# An antibody Fv against cytochrome c oxidase subunit VIb

The target is cytochrome c oxidase subunit VIb from Dimargaritaceae.

Target sequence: MASNASTEAFPKALNRAERKVCWKARDDLFACLDTQQKPTDDLHHVPAGCAQVYKVYESQCPPAWTDYFIKRRALEIKKAKQLEMMKRLPGNES

Starting Fv, numbered sequentially along each chain: VH: EVQLVESGGGLVQPGGSLRLSCAASGFTISSYNMSWVRQAPGKGLEWVATIRKVGGTTYYLDSVKGRFTISRDSSKNTLYLQMNSLRAEDTAVYYCAPLGIDKFGYWGQGTLVTVSS VL: DIQMTQSPSSLSASVGDRVTITCKASQNVYIFLAWYQQKPGKAPKTLIYLASNLHTGVPSRFSGSGSGTDFTLTISSLQPEDFATYFCLQIYTKQPTFGQGTKVEIK

Structure prediction before any mutation:
Amino acid sequence: MASNASTEAFPKALNRAERKVCWKARDDLFACLDTQQKPTDDLHHVPAGCAQVYKVYESQCPPAWTDYFIKRRALEIKKAKQLEMMKRLPGNES
Amino acid sequence: EVQLVESGGGLVQPGGSLRLSCAASGFTISSYNMSWVRQAPGKGLEWVATIRKVGGTTYYLDSVKGRFTISRDSSKNTLYLQMNSLRAEDTAVYYCAPLGIDKFGYWGQGTLVTVSS
Amino acid sequence: DIQMTQSPSSLSASVGDRVTITCKASQNVYIFLAWYQQKPGKAPKTLIYLASNLHTGVPSRFSGSGSGTDFTLTISSLQPEDFATYFCLQIYTKQPTFGQGTKVEIK
């Protein structure tokens, strides 16, 4: 009945089984979301095509992790959009 | 301005029912995991129920499972707690709040529920 | 079912004192811990989220630290408005749990 993770900052702290199951479900959800025609960084509702994958994700991850990974994906999408916009500008001469 | 206003508390006999409401303004209630937290007179805080923003999955304190139902109505921007089969130990001030990982920690003022014969 | 145990249950302190409150989790909750302040007859106020981040408008004399099972709330120089009860909350699991509270009283 002991703790199965270190006291250090995540994500390096989960035991292997917890990481595998939860991270697999996360990766499957994000792969599904990436196939949607309009990628979204806001998941107030789950696209119909990803509803079942989301249910698995939510069931296999601790609630705090489900929220955390979605926020990190949204941040990464925002950063990627900003980087792509910077590439279209002719350097930083503006 | 963010505001949460609880209502629907009152005096009720054991076995009775009440429906609490938490009207939200200044933000969209379905954008956050929303929770009910209660505090019996002179006691600490106790989490009661949560409804998650995505998919509306609900979780309950074991002692209220099957008796309480958390729900929301996005068109009214309102969170609800339906309380059935009330017991004396459910007597408390009930607060609504978004409990989560975000920098968004607002609380309502609370509504008193008294379960007494 | 994660128990959160606060220490001490109460303390007396003077204005200007450094106050330290601890919260120990029975299982690893990583950084998914928050701190709240409550004055009698009032709703709780959020102080700290994600173990160490100050909520909007919280004075810098408050700080949170820790991860895993051992967490600390520190008030670097106690002010008259800081006499209150303080609660920790873990939100890692499907059964969020509060600590029992720590009452900070005037000496």

All structures and outcomes here come from computational prediction, and none from an assay.

## CDR-H1 and CDR-L1

The first variant is heavy S31Y + light Y30S. In the starting design, heavy Ser31 hydrogen-bonds to target His44, and light Tyr30 lies against target Trp65. Predicted binding is improved, and this variant becomes the baseline. Tyr31 now rests on His44, while Ser30 only grazes Trp65. Aromatic contact with the histidine may outweigh what is lost at the tryptophan, but either replacement could be responsible.

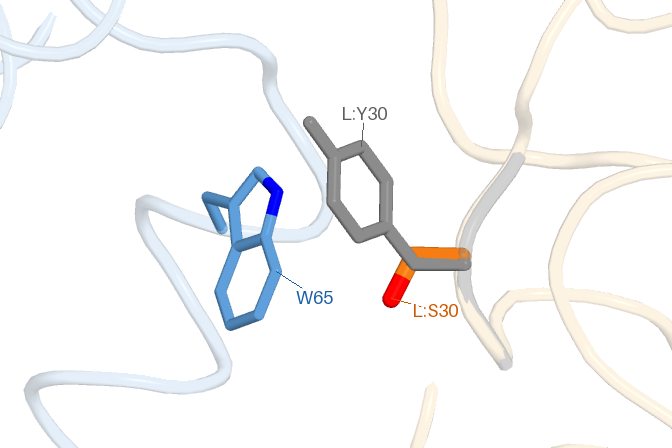
Light Y30S beside target Trp65, with the old binder laid onto the new pose; old side chains are gray, new ones orange and target residues blue. Here and below, any dashes link polar atoms that lie close in one sampled model; the discussion ignores those that don't recur across predictions.

## CDR-H2 and the light chain, from target Glu58 to Tyr68

In heavy T57D + light Y92V, the outgoing threonine hydrogen-bonds to and leans on target Glu58, and the tyrosine covers target Ala13, Pro62 and Trp65. Predicted affinity is far lower. The binder moves, Asp57 sits near the like-charged Glu58, and Val92 makes no lasting contact. Both repulsion and lost nonpolar contact are plausible causes.

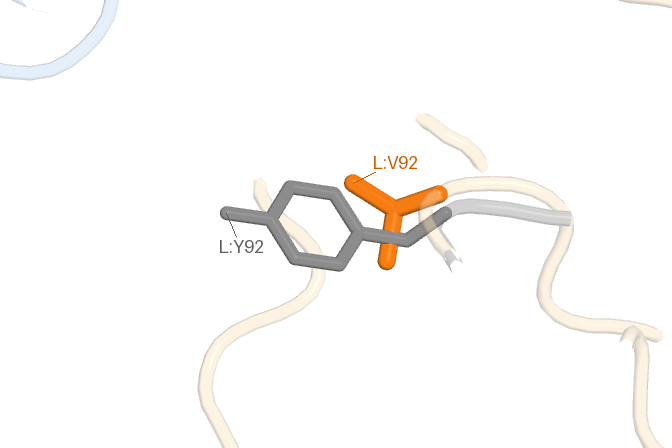
Light Y92V, with the old binder laid onto the new pose and no target residue near enough to draw.

Next comes heavy R52F + light I31F. Heavy Arg52 forms salt bridges with target Glu58 and Asp67 and lies against Pro63, whereas light Ile31 just brushes target Tyr68. Predicted binding is sharply reduced. The complex is too uncertain for new contacts to be read, though phenylalanine has no charge to offer the two carboxylates.

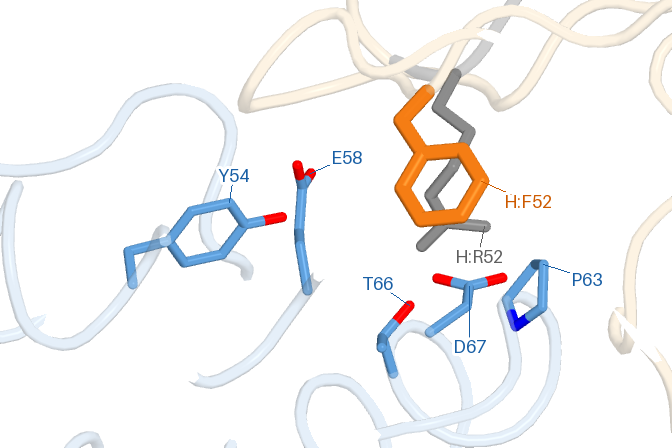
Heavy R52F with target Tyr54, Glu58, Pro63, Thr66 and Asp67.

Light F32W + T93G replaces a phenylalanine nestled against target Ala64, Trp65 and Tyr68, and a threonine touching target Pro11. Again, predicted affinity falls far below the baseline. No reliable placement emerges. The larger indole may not fit, or glycine may loosen CDR-L3.

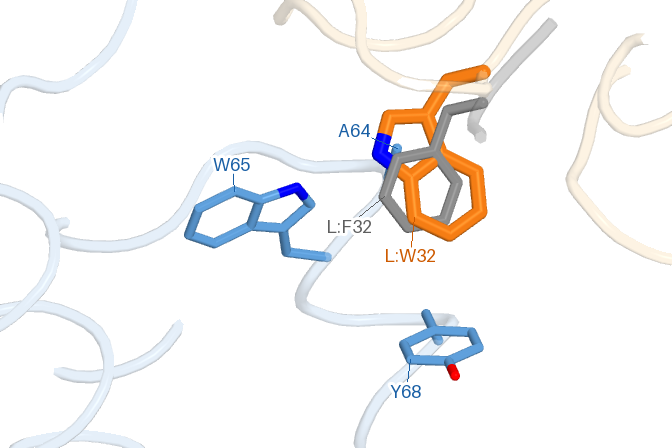
Light F32W with target Ala64, Trp65 and Tyr68.

Light F32L + Y92N changes both aromatic residues that meet target Trp65. The result is a large reduction in predicted binding. Leu32 keeps target Ala64 and Trp65 but loses Tyr68, and Asn92 only skims the surface. Light Gln27 also loses a hydrogen bond to the target Ala13 backbone. Heavy Arg52 gains one to the target Pro63 backbone and heavy Val54 reaches target Val46, apparently too little to offset the thinner light-chain contact.

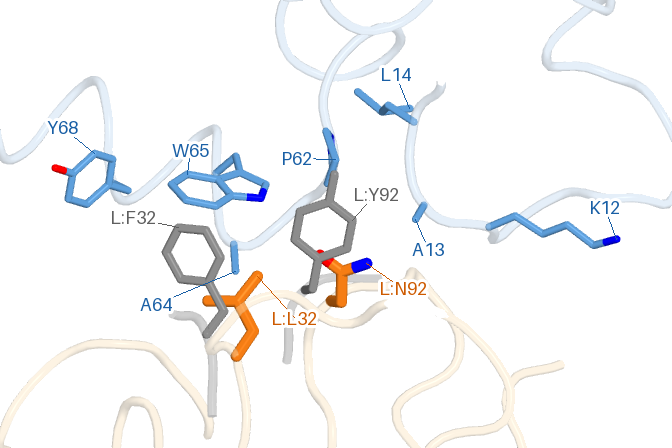
Light F32L + Y92N with target residues including Ala13, Pro62, Ala64, Trp65 and Tyr68.

Heavy R52H + light Y92M exchanges the arginine that bridges target Glu58 and Asp67, along with the tyrosine over target Ala13, Pro62 and Trp65. Predicted affinity is much lower. His52, shorter and mostly neutral, touches Glu58 and Pro63 without salt bridges, and Met92 retains only Trp65. The binder repositions: heavy Lys53 pairs with Asp67 and heavy Val54 gains contacts, but light Gln27, Thr93 and Lys94 lose theirs. The lysine seems an incomplete substitute for the arginine.

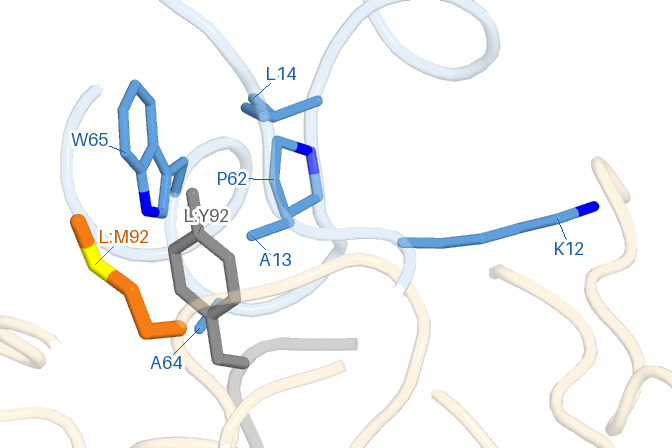
Light Y92M with target residues including Ala13, Pro62 and Trp65.

In light F32Y + I91M, the original phenylalanine contacts target Ala64, Trp65 and Tyr68, and the isoleucine is at the edge of Ala64. Predicted binding is greatly reduced. With no dependable model of the complex, the cause is open: the added hydroxyl may be poorly accommodated, or methionine may disturb the neighboring loops.

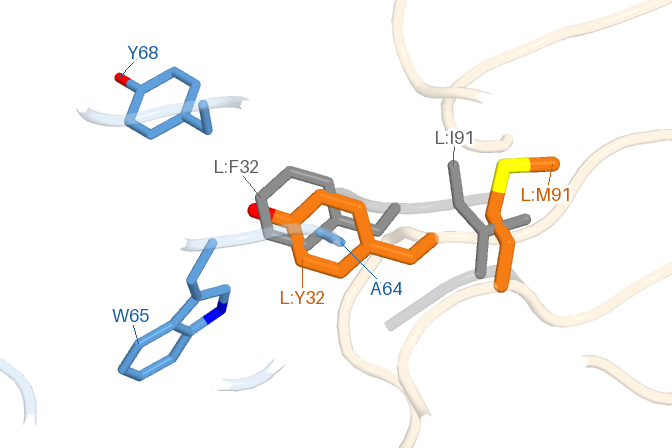
Light F32Y + I91M with target Ala64, Trp65 and Tyr68.

## CDR-H2 with CDR-H3 and CDR-L1

Heavy V54R + D102G replaces a valine resting on target Tyr54 and an aspartate salt-bridged to target Lys71. Predicted affinity is lower. Yet Arg54 contacts target Val46, Tyr54 and Ile70, hydrogen-bonds to the Leu43 backbone and pairs with Asp67. Heavy Tyr31 and Ile101 also pick up target His45 and Ala64, respectively, while Gly102 makes no stable contact. The lost salt bridge, or the cost of burying arginine among nonpolar groups, may outweigh these gains.

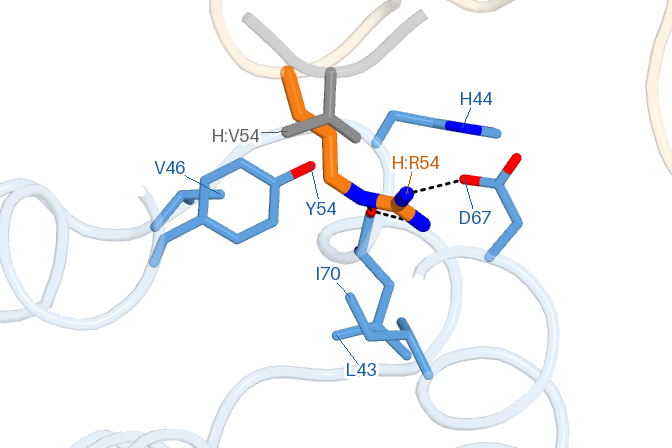
Heavy V54R with target Leu43, His44, Val46, Tyr54, Asp67 and Ile70.

Heavy R52F + light S30A pairs replacement of the doubly salt-bridged arginine with that of a serine only marginally touching target Trp65. Predicted binding is reduced by a wide margin. Phe52 lies on target Glu58 and Pro63 without ionic bonds, and Ala30 has no regular partner. As the binder shifts, heavy Lys53 engages target Leu43 and Asp67 and heavy Tyr31 reaches target His45, but light Tyr92 leaves target Pro62. Since the serine touched so little, losing the arginine is the likelier cause.

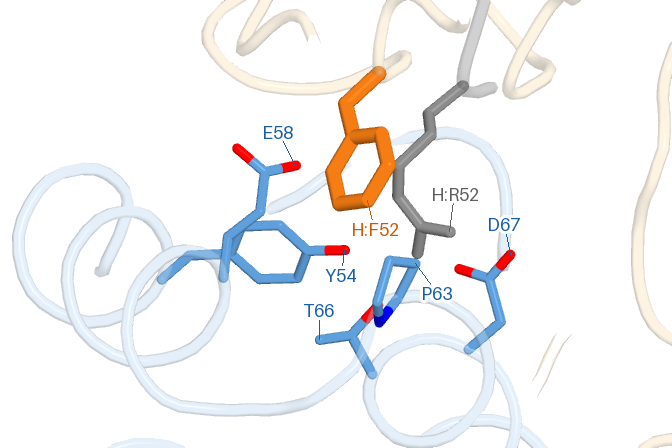
Heavy R52F amid target Tyr54, Glu58, Pro63, Thr66 and Asp67.

## CDR-L3 at target Pro62

Light Y92L + T93N replaces the tyrosine spanning target Ala13, Pro62 and Trp65, and the threonine against target Pro11. Predicted affinity is higher, and both replacements enter the baseline. Leu92 keeps Pro62, and its backbone hydrogen-bonds to that of target Ala64. Asn93 lightly brushes target Pro63. The loop may sit more snugly at the start of this target helix, although the two contributions cannot be separated.

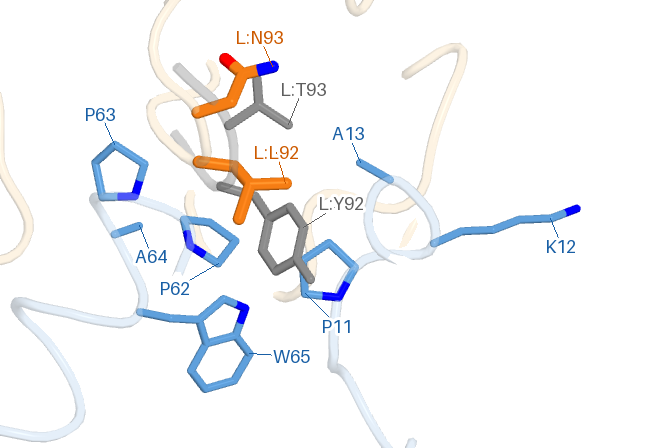
Light Y92L + T93N with target residues including Pro11, Ala13, Pro62, Pro63, Ala64 and Trp65.

## Contacts at target His44 and from Glu58 to Tyr68

Heavy Y31R + light F32Y alters the ring on target His44 and the ring against target Ala64, Trp65 and Tyr68. Compared with the new baseline, predicted binding is strongly reduced. The binder cannot be placed reliably. Both variants containing light Tyr32 behave this way, which suggests the hydroxyl is unwelcome, though each carries another change.

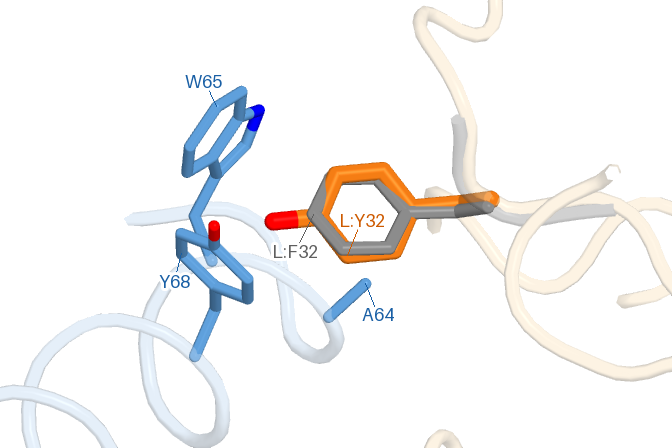
Light F32Y with target Ala64, Trp65 and Tyr68, the variant laid onto the earlier design's pose.

Heavy N33A + R52N changes two partners of target Asp67. Asn33 hydrogen-bonds to it, while Arg52 bridges it and target Glu58, touches Pro63 and, in this baseline, hydrogen-bonds to Thr66. Predicted affinity drops steeply. The binding geometry is unresolved, but alanine's side chain cannot hydrogen-bond and asparagine lacks arginine's reach and charge, so the polar network is probably dismantled.

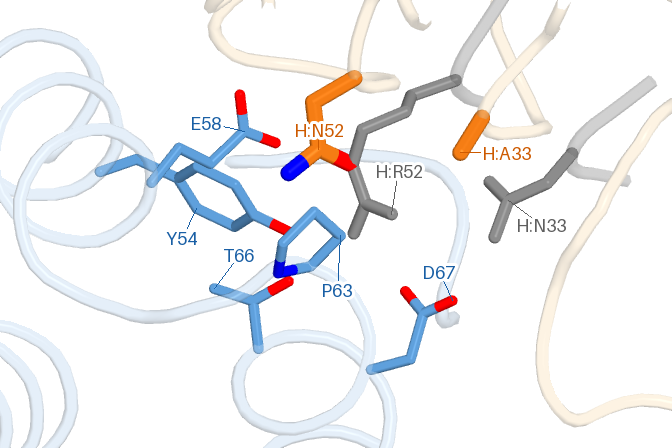
Heavy N33A + R52N with target Tyr54, Glu58, Pro63, Thr66 and Asp67.

In heavy G55D + light K94M, the glycine has no persistent target contact and the lysine lies along target Pro63. Predicted binding is much reduced. No trustworthy structure results, so contacts do not explain this. Aspartate could strain the CDR-H2 turn or bring negative charge toward an acidic patch.

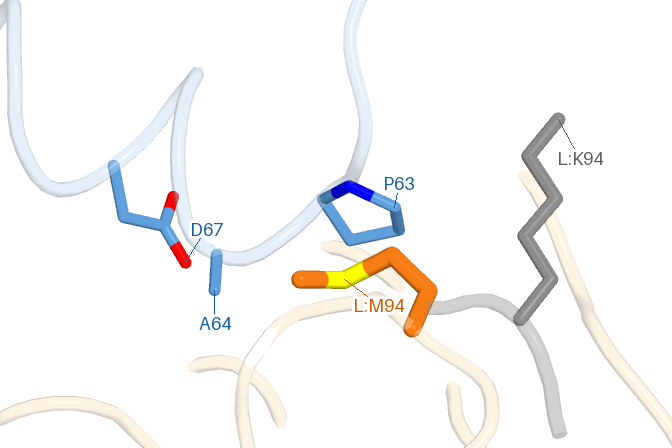
Light K94M with target Pro63, Ala64 and Asp67, the variant laid onto the earlier design's pose.

Heavy R52Y + light L92T replaces the arginine between target Glu58 and Asp67, and the leucine at target Pro62 and Ala64. Predicted affinity is far lower. The arrangement of the complex is unclear. Tyrosine cannot form the salt bridges, and short, β-branched threonine may cover the proline poorly.

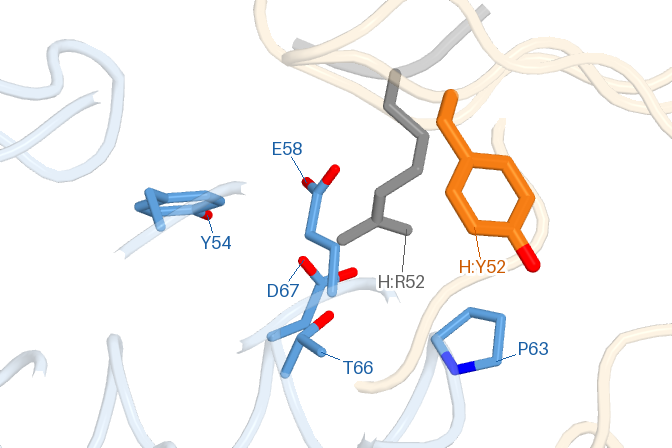
Heavy R52Y with target Tyr54, Glu58, Pro63, Thr66 and Asp67.

Heavy S30K + R52F changes a serine with no consistent target contact and the same bridging arginine. A large reduction in predicted binding follows, and the binder's position is uncertain. Phe52 has now fared badly beside three different companion replacements, making loss of the arginine the simplest explanation.

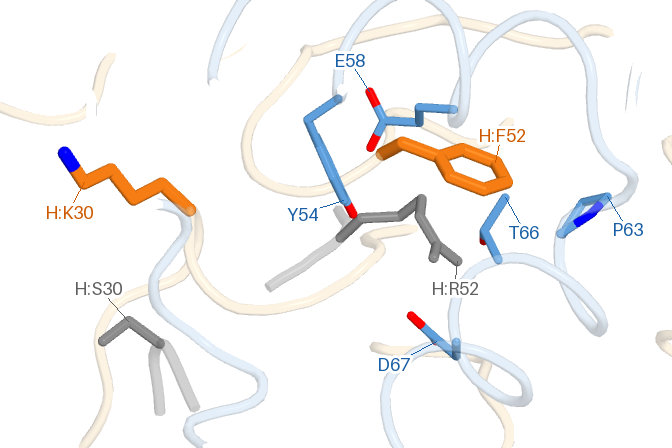
Heavy S30K + R52F with target Tyr54, Glu58, Pro63, Thr66 and Asp67.

Heavy Y31S + light L92F restores serine in place of the tyrosine on target His44 and puts a ring where leucine meets target Pro62. Predicted affinity is lower. Phe92 keeps Pro62 and the backbone bond to target Ala64 and adds Ala13 and Trp65, but Ser31 hardly reaches His44 and the binder is displaced. This fits a useful role for heavy Tyr31, though the bulkier Phe92 could also be at fault.

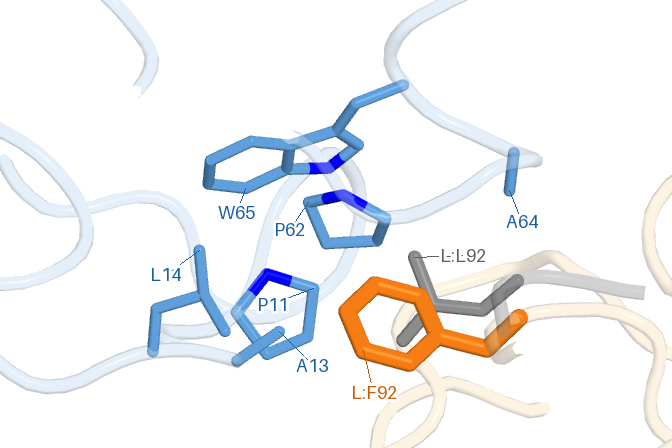
Light L92F with target Pro11, Ala13, Leu14, Pro62, Ala64 and Trp65.

## What the target asks of a binder

The best design carries heavy S31Y and light Y30S + Y92L + T93N. Its predicted binding is greatly improved over the start, with moderate confidence in the modelled interface.

Final Fv: VH: EVQLVESGGGLVQPGGSLRLSCAASGFTISYYNMSWVRQAPGKGLEWVATIRKVGGTTYYLDSVKGRFTISRDSSKNTLYLQMNSLRAEDTAVYYCAPLGIDKFGYWGQGTLVTVSS VL: DIQMTQSPSSLSASVGDRVTITCKASQNVSIFLAWYQQKPGKAPKTLIYLASNLHTGVPSRFSGSGSGTDFTLTISSLQPEDFATYFCLQILNKQPTFGQGTKVEIK

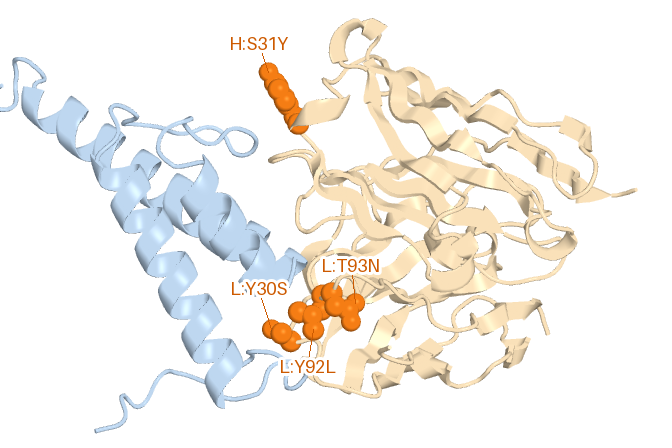
The final complex, with the target pale blue, the binder pale orange and side chains that differ from the start as orange spheres.

The predictions favor a long, positive side chain at the target's Glu58 and Asp67. Heavy Arg52 fills this role, flanked by neutral hydrogen-bonding partners, heavy Thr57 and Asn33. Every variant lacking the arginine fares far worse.

They also favor largely nonpolar contact around that center. Light Phe32 covers target Ala64, Trp65 and Tyr68. Light Leu92 meets target Pro62 and bonds to the Ala64 backbone, while light Lys94 lies along Pro63. Heavy Ile101 rests on target Asp67, Tyr68 and Lys71, and heavy Tyr31 and Val54 cover the region around target His44.

The predictions argue against acidic residues near target Glu58, against Leu, Tyr or Trp at light 32, and against short side chains at light 92. Extra contacts alone do not ensure higher predicted affinity. Because every variant pairs two replacements, these preferences remain inferences, firmest for heavy Arg52 and light Phe32.